Binding a strand-and-helix surface on a bacterial GNAT acetyltransferase

The most distinctive residue at this site is a tryptophan on a strand of the target, a broad aromatic side chain with a strand backbone running beneath it that a binder can pair with. The target is a bacterial acetyltransferase of the GNAT family, a family of enzymes that transfer acetyl groups from acetyl-CoA to their substrates. The binder is a nanobody, a single antibody domain that reaches its target mainly through three loops, CDR1, CDR2 and CDR3. Every structure and every binding outcome described here was computed; none was measured in the laboratory.

Target sequence: MHAFDIDKLRQPGVTFWSAWFGEEIAGCGALKRLDAWRGELKSMRVADAFLGRGVGRAMLEHLIAEARKRGMRSLWLETGSSAAFTPALRLYESAGFVRCGPFDGYTDDPFSVFMTREL

Starting nanobody: QVQLVESGGGLVQTGGSLRLSCAASGRTSSIIWMGWFRQAPGKEREFVSSINTSDGNTFYANSVKGRFTISRDNAKNTVYLQMNSLKAEDTAVYYCAALSLTVVPENQLELKDYWGQGTQVTVSS

Both chains are numbered sequentially from their first residue, so the nanobody numbers do not follow an antibody scheme. The tryptophan is Trp20 of the target. It belongs to the stretch from Thr15 to Phe21, with Trp17 nearby. Beside this stretch lay a helix contributing Val55, Arg57, Ala58, Met59 and His62, and a loop with Phe50, Gly52, Arg53 and Gly54. In the starting model, the CDR3 of the nanobody ran along the target strand: binder Asn107 and Leu109 shared backbone hydrogen bonds with target Ser18, and binder Leu109 and Leu111 did so with Trp20. Binder Ile32, in CDR1, and Leu101, in CDR3, rested on target Ala58, while binder Asp113 formed a salt bridge with target Arg53. Mutations were then tried in turn, each candidate being compared with the best design so far.

The first candidate carried Gln108Phe, in CDR3. Our calculations indicated that Gln108Phe disfavored complex formation with the target, by a plain margin, so the starting design remained the running best. Binder Gln108 had lain against target Trp20, and Phe108 lay against the same residue. An aromatic side chain beside a tryptophan sounds attractive, but the contacts did not explain why this one was predicted to do worse.

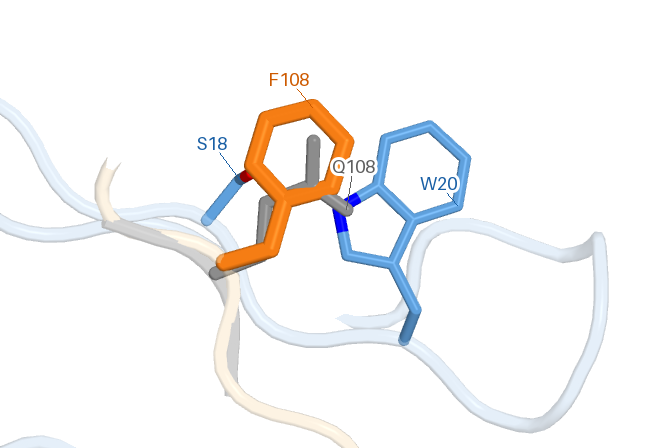
Gln108Phe in the binder, with the old side chain in gray, the new one in orange, and target residues Ser18 and Trp20 in blue. The close-ups each come from a single predicted structure, whose polar contacts are dashed; the description keeps to bonds found in a majority of the models.

The next candidate carried Asn107Gly, one position earlier in CDR3. Honestly, the Asn107Gly mutant looked like a large step backward in the predictions, and it was not kept. In the running best, the side chain of Asn107 made a hydrogen bond to the backbone of target Phe16 and touched Trp17, while its own backbone paired with Ser18. With glycine, the model no longer placed this part of the complex reliably. Glycine has no side chain to offer either of the first two contacts, which probably contributed.

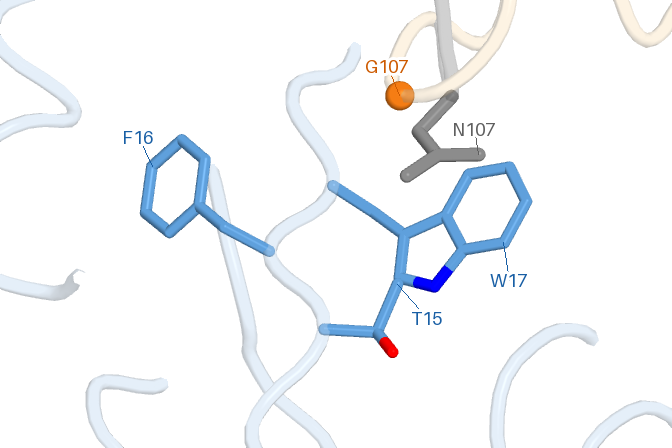
Asn107Gly in the binder, shown with target residues Thr15, Phe16 and Trp17.

Ile32Thr came next, in CDR1. Evaluated in the same way, this binder was predicted to bind about as strongly as the running best, which stayed unchanged. Ile32 had rested on target Ala58, and the smaller, more polar Thr32 still did. Elsewhere, binder Leu109 lost its contact with target Met59. The surviving contact with Ala58 may be why so little changed overall.

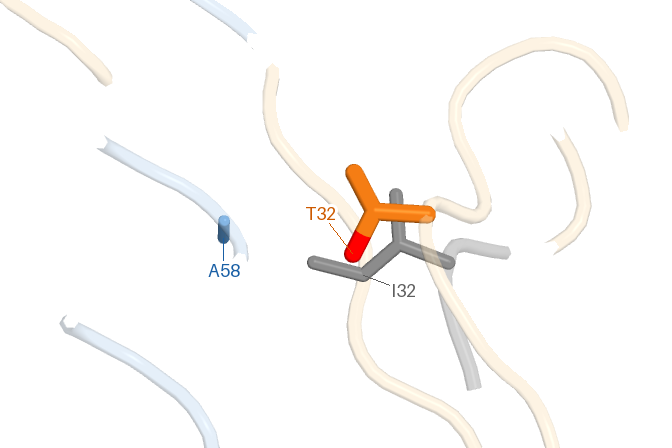
Ile32Thr in the binder, shown with target residue Ala58.

The following candidate carried Leu101Asn, in CDR3. Introducing Leu101Asn into the binder left its predicted affinity for the target about the same, and the running best was again retained. Leu101 had also rested on target Ala58. Asn101 kept that contact and added a side-chain hydrogen bond to the backbone of Ala58, while binder Asn52 came to lie against target Arg57. These gains brought no predicted advantage, perhaps because a polar side chain gave up some of the greasy character of leucine.

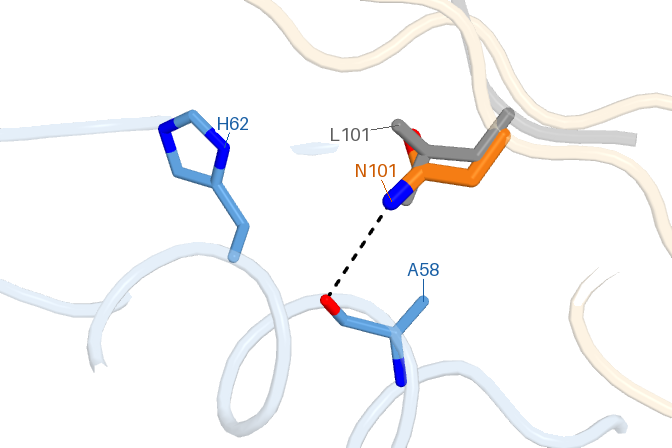
Leu101Asn in the binder, shown with target residues Ala58 and His62.

Trp33Gln was the next mutation, in CDR1. On this prediction, Trp33Gln would make binding stronger, by a plain margin, and the mutant became the running best. Trp33 had made only slight contact with target Arg53 and Gly54. Gln33 lay against Arg53, with side-chain hydrogen bonds to Arg53 and to the backbone of Gly52. Binder Leu109 lost its contact with target Trp17, but the polar match between glutamine and this loop plausibly outweighed that loss.

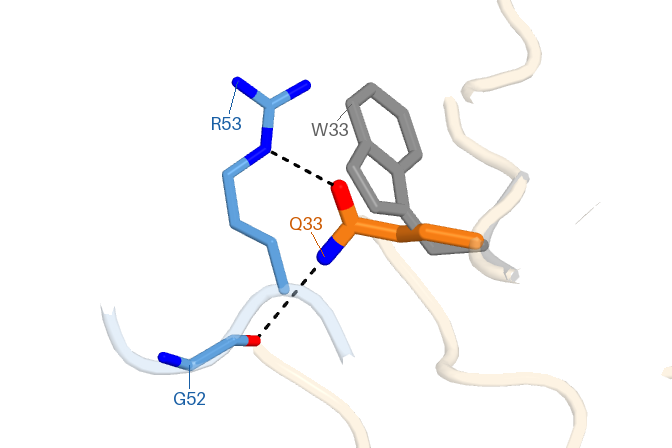
Trp33Gln in the binder, with the old binder laid onto the new pose, shown with target residues Gly52 and Arg53.

With Gln33 in place, the next candidate carried two CDR3 mutations together, Leu99Gln and Lys112Thr. The double variant was set against the running best, and its predicted binding to the target was found to be inferior, so neither mutation was carried forward. Leu99 had rested on target Phe21 and Arg53; Gln99 instead made a side-chain hydrogen bond to the backbone of Arg53. Position 112 only grazed Phe21 before and after. Binder Gln33 also lost its contacts with the Arg53 side chain, and binder Ile32 left Val55. Replacing greasy leucine with a polar residue beside Phe21 was probably unfavorable, though the two mutations were not separated.

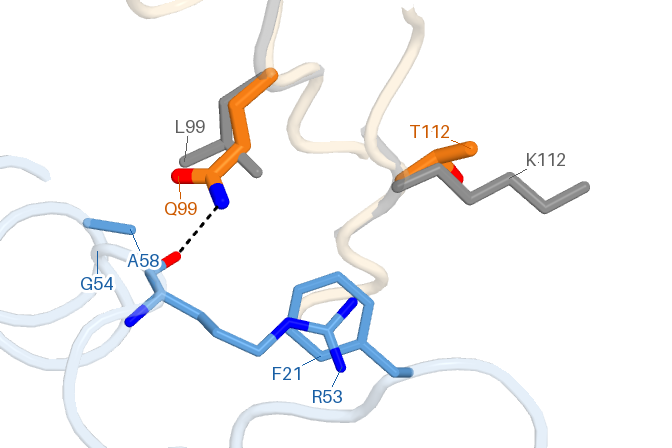
Leu99Gln and Lys112Thr in the binder, with the old binder laid onto the new pose, shown with target residues Phe21, Arg53, Gly54 and Ala58.

Ile32Glu and Gln108His were then combined, one in CDR1 and one in CDR3. Our calculations indicated that the pair strongly disfavored complex formation with the target, and the running best stood. Ile32 had been resting on target Val55; Glu32 found only a glancing contact with target Glu61. His108 still lay against Trp20. The whole binder moved somewhat, and Gln33 again lost its contacts with the Arg53 side chain. Bringing a negative charge near another acid was likely unhelpful, but the share of each mutation remained unknown.

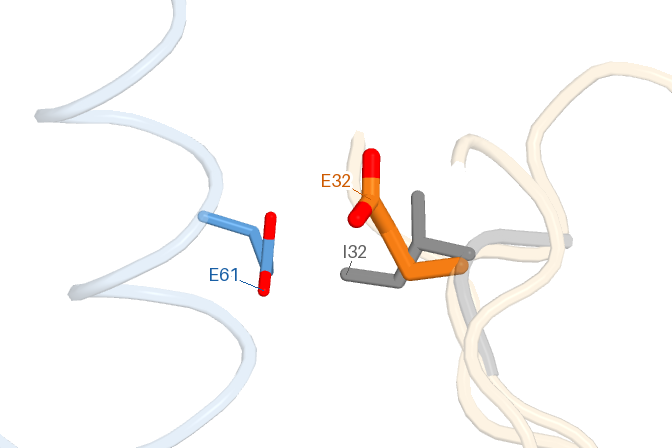
Ile32Glu in the binder, with the old binder laid onto the new pose, shown with target residue Glu61.

The next candidate paired Lys112Glu with Asp113Leu, at neighboring positions in CDR3. Honestly, this double mutant looked like a large step backward in the predictions, and it was dropped. Lys112 had merely skimmed target Phe21, while Asp113 had rested against it. The new complex was not modelled with confidence, so no replacement contacts could be read. The pair reversed one charge and removed another, but the contacts could not show which change mattered.

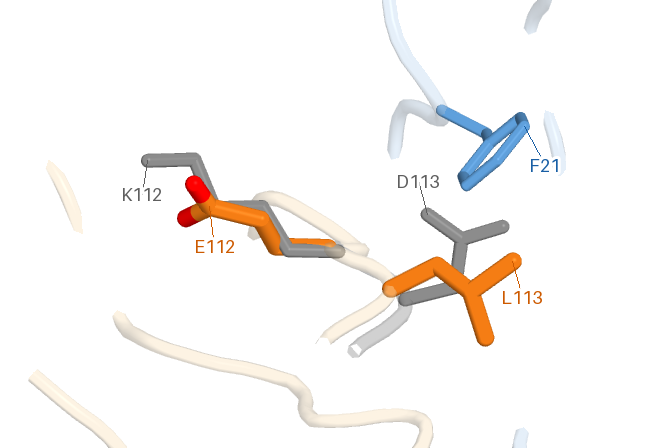
Lys112Glu and Asp113Leu in the binder, shown with target residue Phe21.

Leu109Ala and Leu111Phe were introduced together, again in CDR3. Evaluated as a pair, they gave a binder predicted to bind far more weakly than the running best, which was left as it was. Leu109 had touched target Ala19, Met59 and His62, and its backbone had paired with Ser18 and Trp20. Leu111 had sat among Trp20, Phe21, Phe50 and Val55, also pairing with the Trp20 backbone. The model gave no dependable placement for the mutant. One side chain became smaller and the other larger, so a poorer fit is a reasonable inference, without telling which change was responsible.

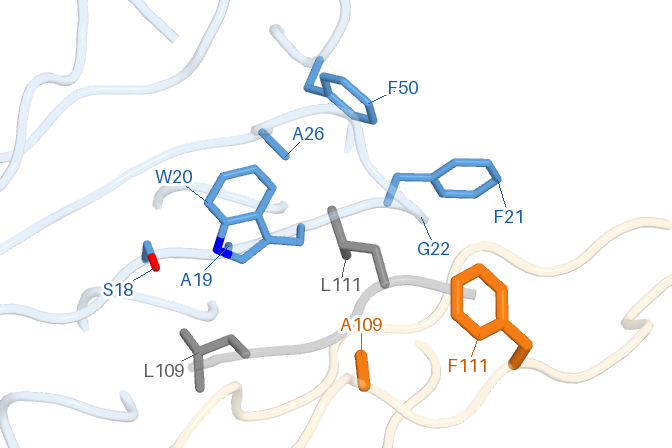
Leu109Ala and Leu111Phe in the binder, with the variant laid onto the earlier design's pose, shown with target residues Ser18, Ala19, Trp20, Phe21, Gly22, Ala26 and Phe50.

Asn107Gly now returned, this time in the binder that carried Gln33. Introducing Asn107Gly greatly decreased the predicted affinity for the target, so Asn107 stayed. Here Asn107 had touched target Trp17 and paired through its backbone with Ser18. Gly107 kept only faint contact with Phe16, Trp17 and Ser18. Binder Gln33 lost its hydrogen bond to the Arg53 side chain, and binder Phe59 lost Gly52. The missing side chain was again the likeliest contributor.

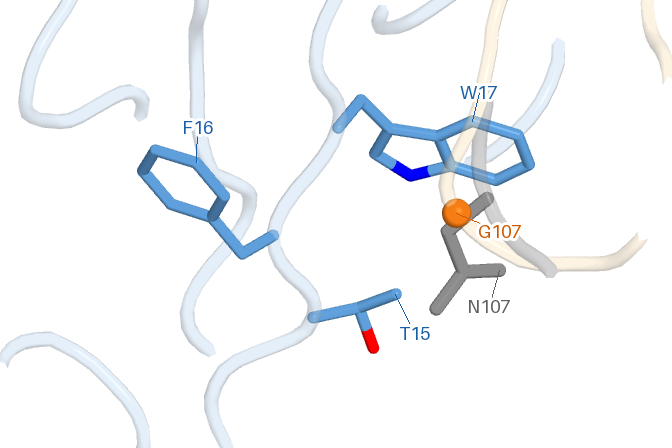
Asn107Gly in the binder carrying Gln33, shown with target residues Thr15, Phe16 and Trp17.

Asp55Gly followed, in CDR2. On this prediction, Asp55Gly would make binding stronger, by a plain margin, and it was carried forward beside Gln33. Neither Asp55 nor Gly55 held a steady contact with the target. However, Asp55 had lain near target Glu61 in the starting model, and with Gly55 the neighboring binder Ser54 gained a hydrogen bond to Glu61. Removing a negative charge from the neighborhood of an acid may account for the gain.

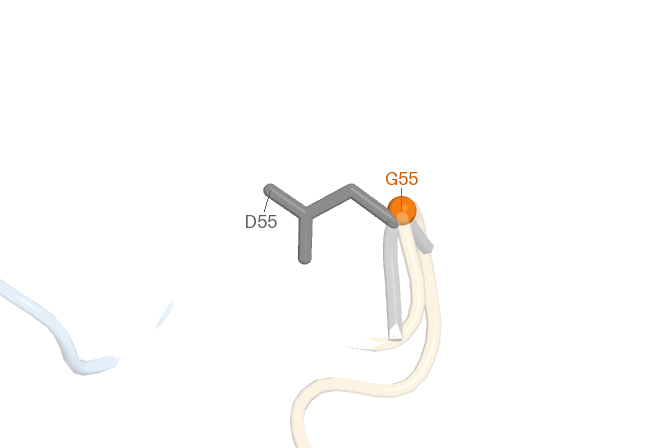
Asp55Gly in the binder, where no target residue is close enough to be drawn.

The next candidate combined Phe59Pro, in CDR2, with Asp113Gly, in CDR3. This variant was set against the running best, and its predicted binding to the target was found to be far inferior; both original residues were kept. Phe59 had rested on target Gly52 and Asp113 on Phe21. No trustworthy arrangement of the new complex emerged. Both mutations removed a side chain that had been in contact, which may have hurt, but their effects could not be told apart.

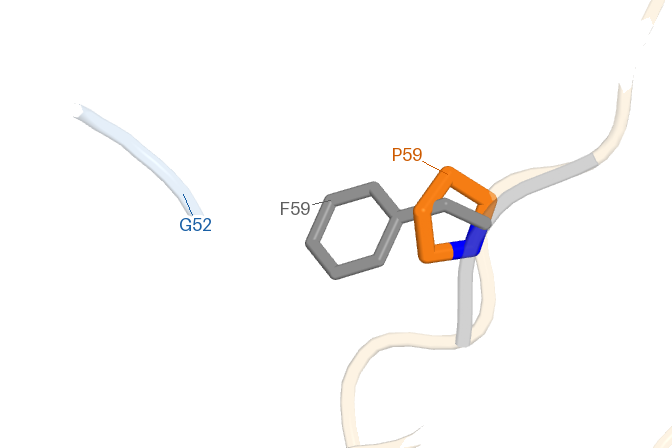
Phe59Pro in the binder, with the variant laid onto the earlier design's pose, shown with target residue Gly52.

Ser54Gly and Gln108Ile were tried together, in CDR2 and CDR3. Our calculations indicated that the pair favored complex formation with the target, by a plain margin, and both mutations entered the running best. Ser54 had made hydrogen bonds to target Arg57 and Glu61 and had lain against Arg57; Gly54 kept a hydrogen bond to Arg57 through its backbone. Ile108 lay against Trp20, as Gln108 had. Binder Asn107 regained its side-chain hydrogen bond to the backbone of Phe16. Greasy isoleucine suited the tryptophan, at least by its chemistry, but the gain belonged to the pair.

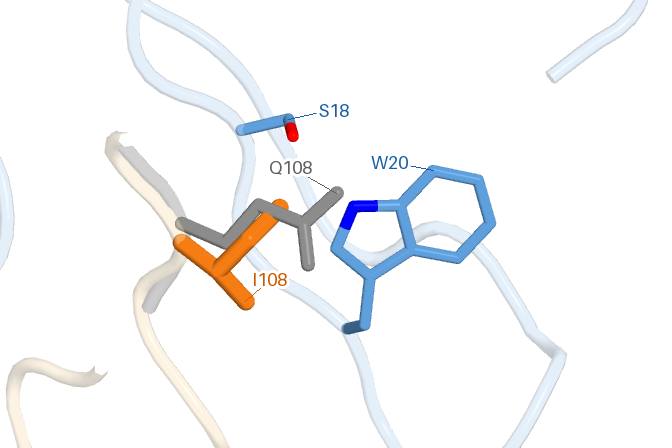
Gln108Ile in the binder, shown with target residues Ser18 and Trp20.

Asn52Gly, in CDR2, was then combined with Leu109Gln, in CDR3. Honestly, the double mutant looked like a large step backward in the predictions, and the running best was retained. Asn52 had made a side-chain hydrogen bond to the backbone of target Gly52, which Gly52 of the binder could not replace. Leu109 had touched Ala19, Met59 and His62 and paired with the strand; Gln109 only brushed target Glu23, in a differently placed complex. A polar side chain was probably a poor substitute for leucine there, though the two losses came together.

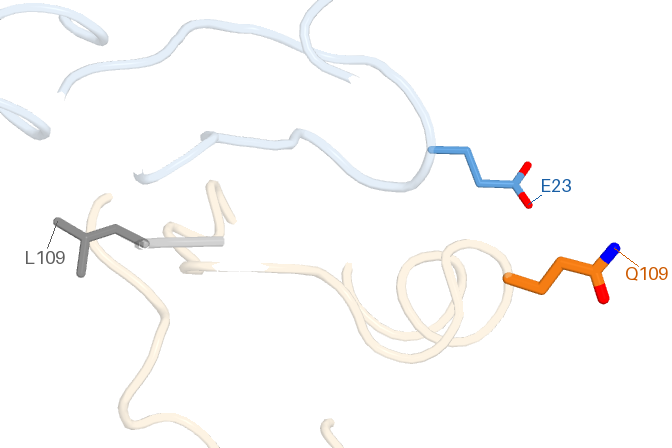
Leu109Gln in the binder, with the old binder laid onto the new pose, shown with target residue Glu23.

Leu99Phe and Leu111Pro came next, both in CDR3. Evaluated together, they gave a binder predicted to bind far more weakly than the running best, and neither was adopted. Leu99 had rested on target Phe21 and Arg53, and Leu111 had occupied its place among Trp20, Phe21, Phe50 and Val55. The mutant's position on the target could not be modelled reliably. Proline lacks the backbone hydrogen that other residues can offer, so it may have disturbed the pairing with Trp20, but Leu99Phe could have contributed too.

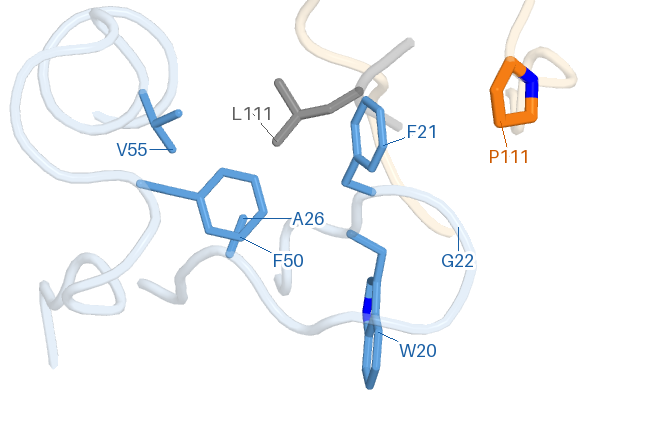
Leu111Pro in the binder, with the variant laid onto the earlier design's pose, shown with target residues Trp20, Phe21, Gly22, Ala26, Phe50 and Val55.

Leu111Tyr changed the same CDR3 position alone. Introducing Leu111Tyr into the binder greatly decreased its predicted affinity for the target, and leucine was kept. The contacts lost were those just described for Leu111, and again no reliable complex was found. Because nothing else had changed, this result could be assigned to position 111 itself. Tyrosine is larger and more polar than leucine, and either property could have spoiled the fit.

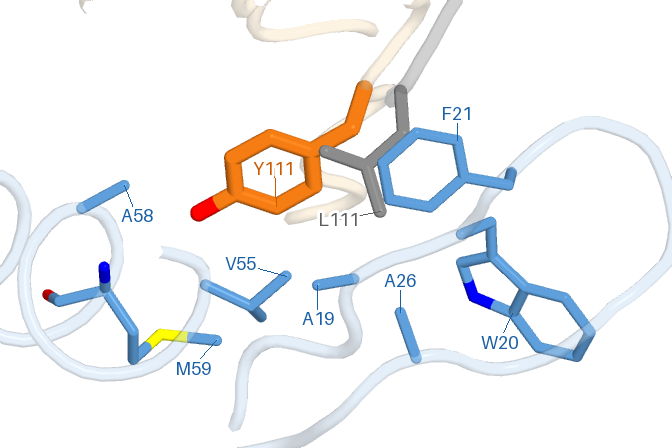
Leu111Tyr in the binder, shown with target residues Ala19, Trp20, Phe21, Ala26, Val55, Ala58 and Met59.

The overall best was therefore the binder carrying Trp33Gln, Ser54Gly, Asp55Gly and Gln108Ile. It was predicted to bind far better than the starting design, in a confidently modelled complex, although whether it really binds remains unknown.

Final nanobody: QVQLVESGGGLVQTGGSLRLSCAASGRTSSIIQMGWFRQAPGKEREFVSSINTGGGNTFYANSVKGRFTISRDNAKNTVYLQMNSLKAEDTAVYYCAALSLTVVPENILELKDYWGQGTQVTVSS

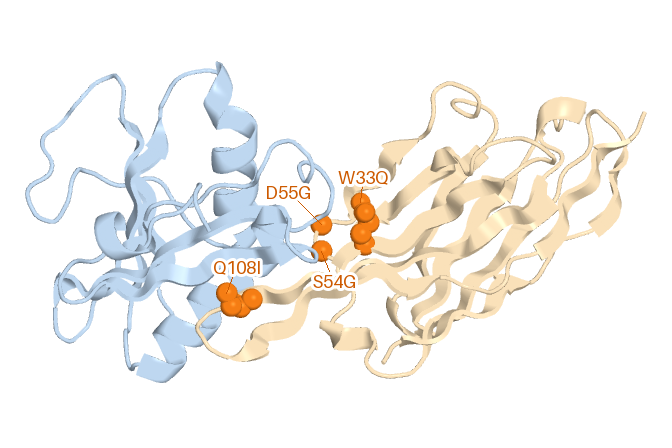
The whole final complex, with the target in pale blue, the binder in pale orange, and the side chains that differ from the start as orange spheres.

Taken together, the predictions favored a binder whose CDR3 lies along the target strand from Phe16 to Phe21. Position 111 carried the clearest lesson: leucine fitted among Trp20, Phe21, Phe50 and Val55, and tyrosine alone was enough to spoil the prediction. Phenylalanine and proline there also accompanied large losses, but alongside other mutations. Leucine was likewise favored at 109, against Ala19, Met59 and His62, though alanine and glutamine were tested only in pairs. Asparagine at 107 deserved to be kept, since glycine was predicted to be far worse in two backgrounds. At 108, facing Trp20, isoleucine belonged to a successful pair, phenylalanine alone did worse, and histidine came with a failed pair, so contact with the tryptophan was not sufficient by itself.

Around the loop at Gly52 and Arg53, the predictions favored a polar side chain at binder position 33, where glutamine improved on tryptophan. Leucine at 99 remained the best choice tried beside Phe21 and Arg53, and keeping Asn52, Phe59 and Asp113 was the safer course, although their replacements were never isolated. Near Glu61, it seemed wise to avoid negative charge: glycine at 55 was favored over aspartate, and glutamate at 32 appeared in a failed pair. Against Ala58 there was more freedom, as threonine at 32 and asparagine at 101 were each predicted to be about neutral.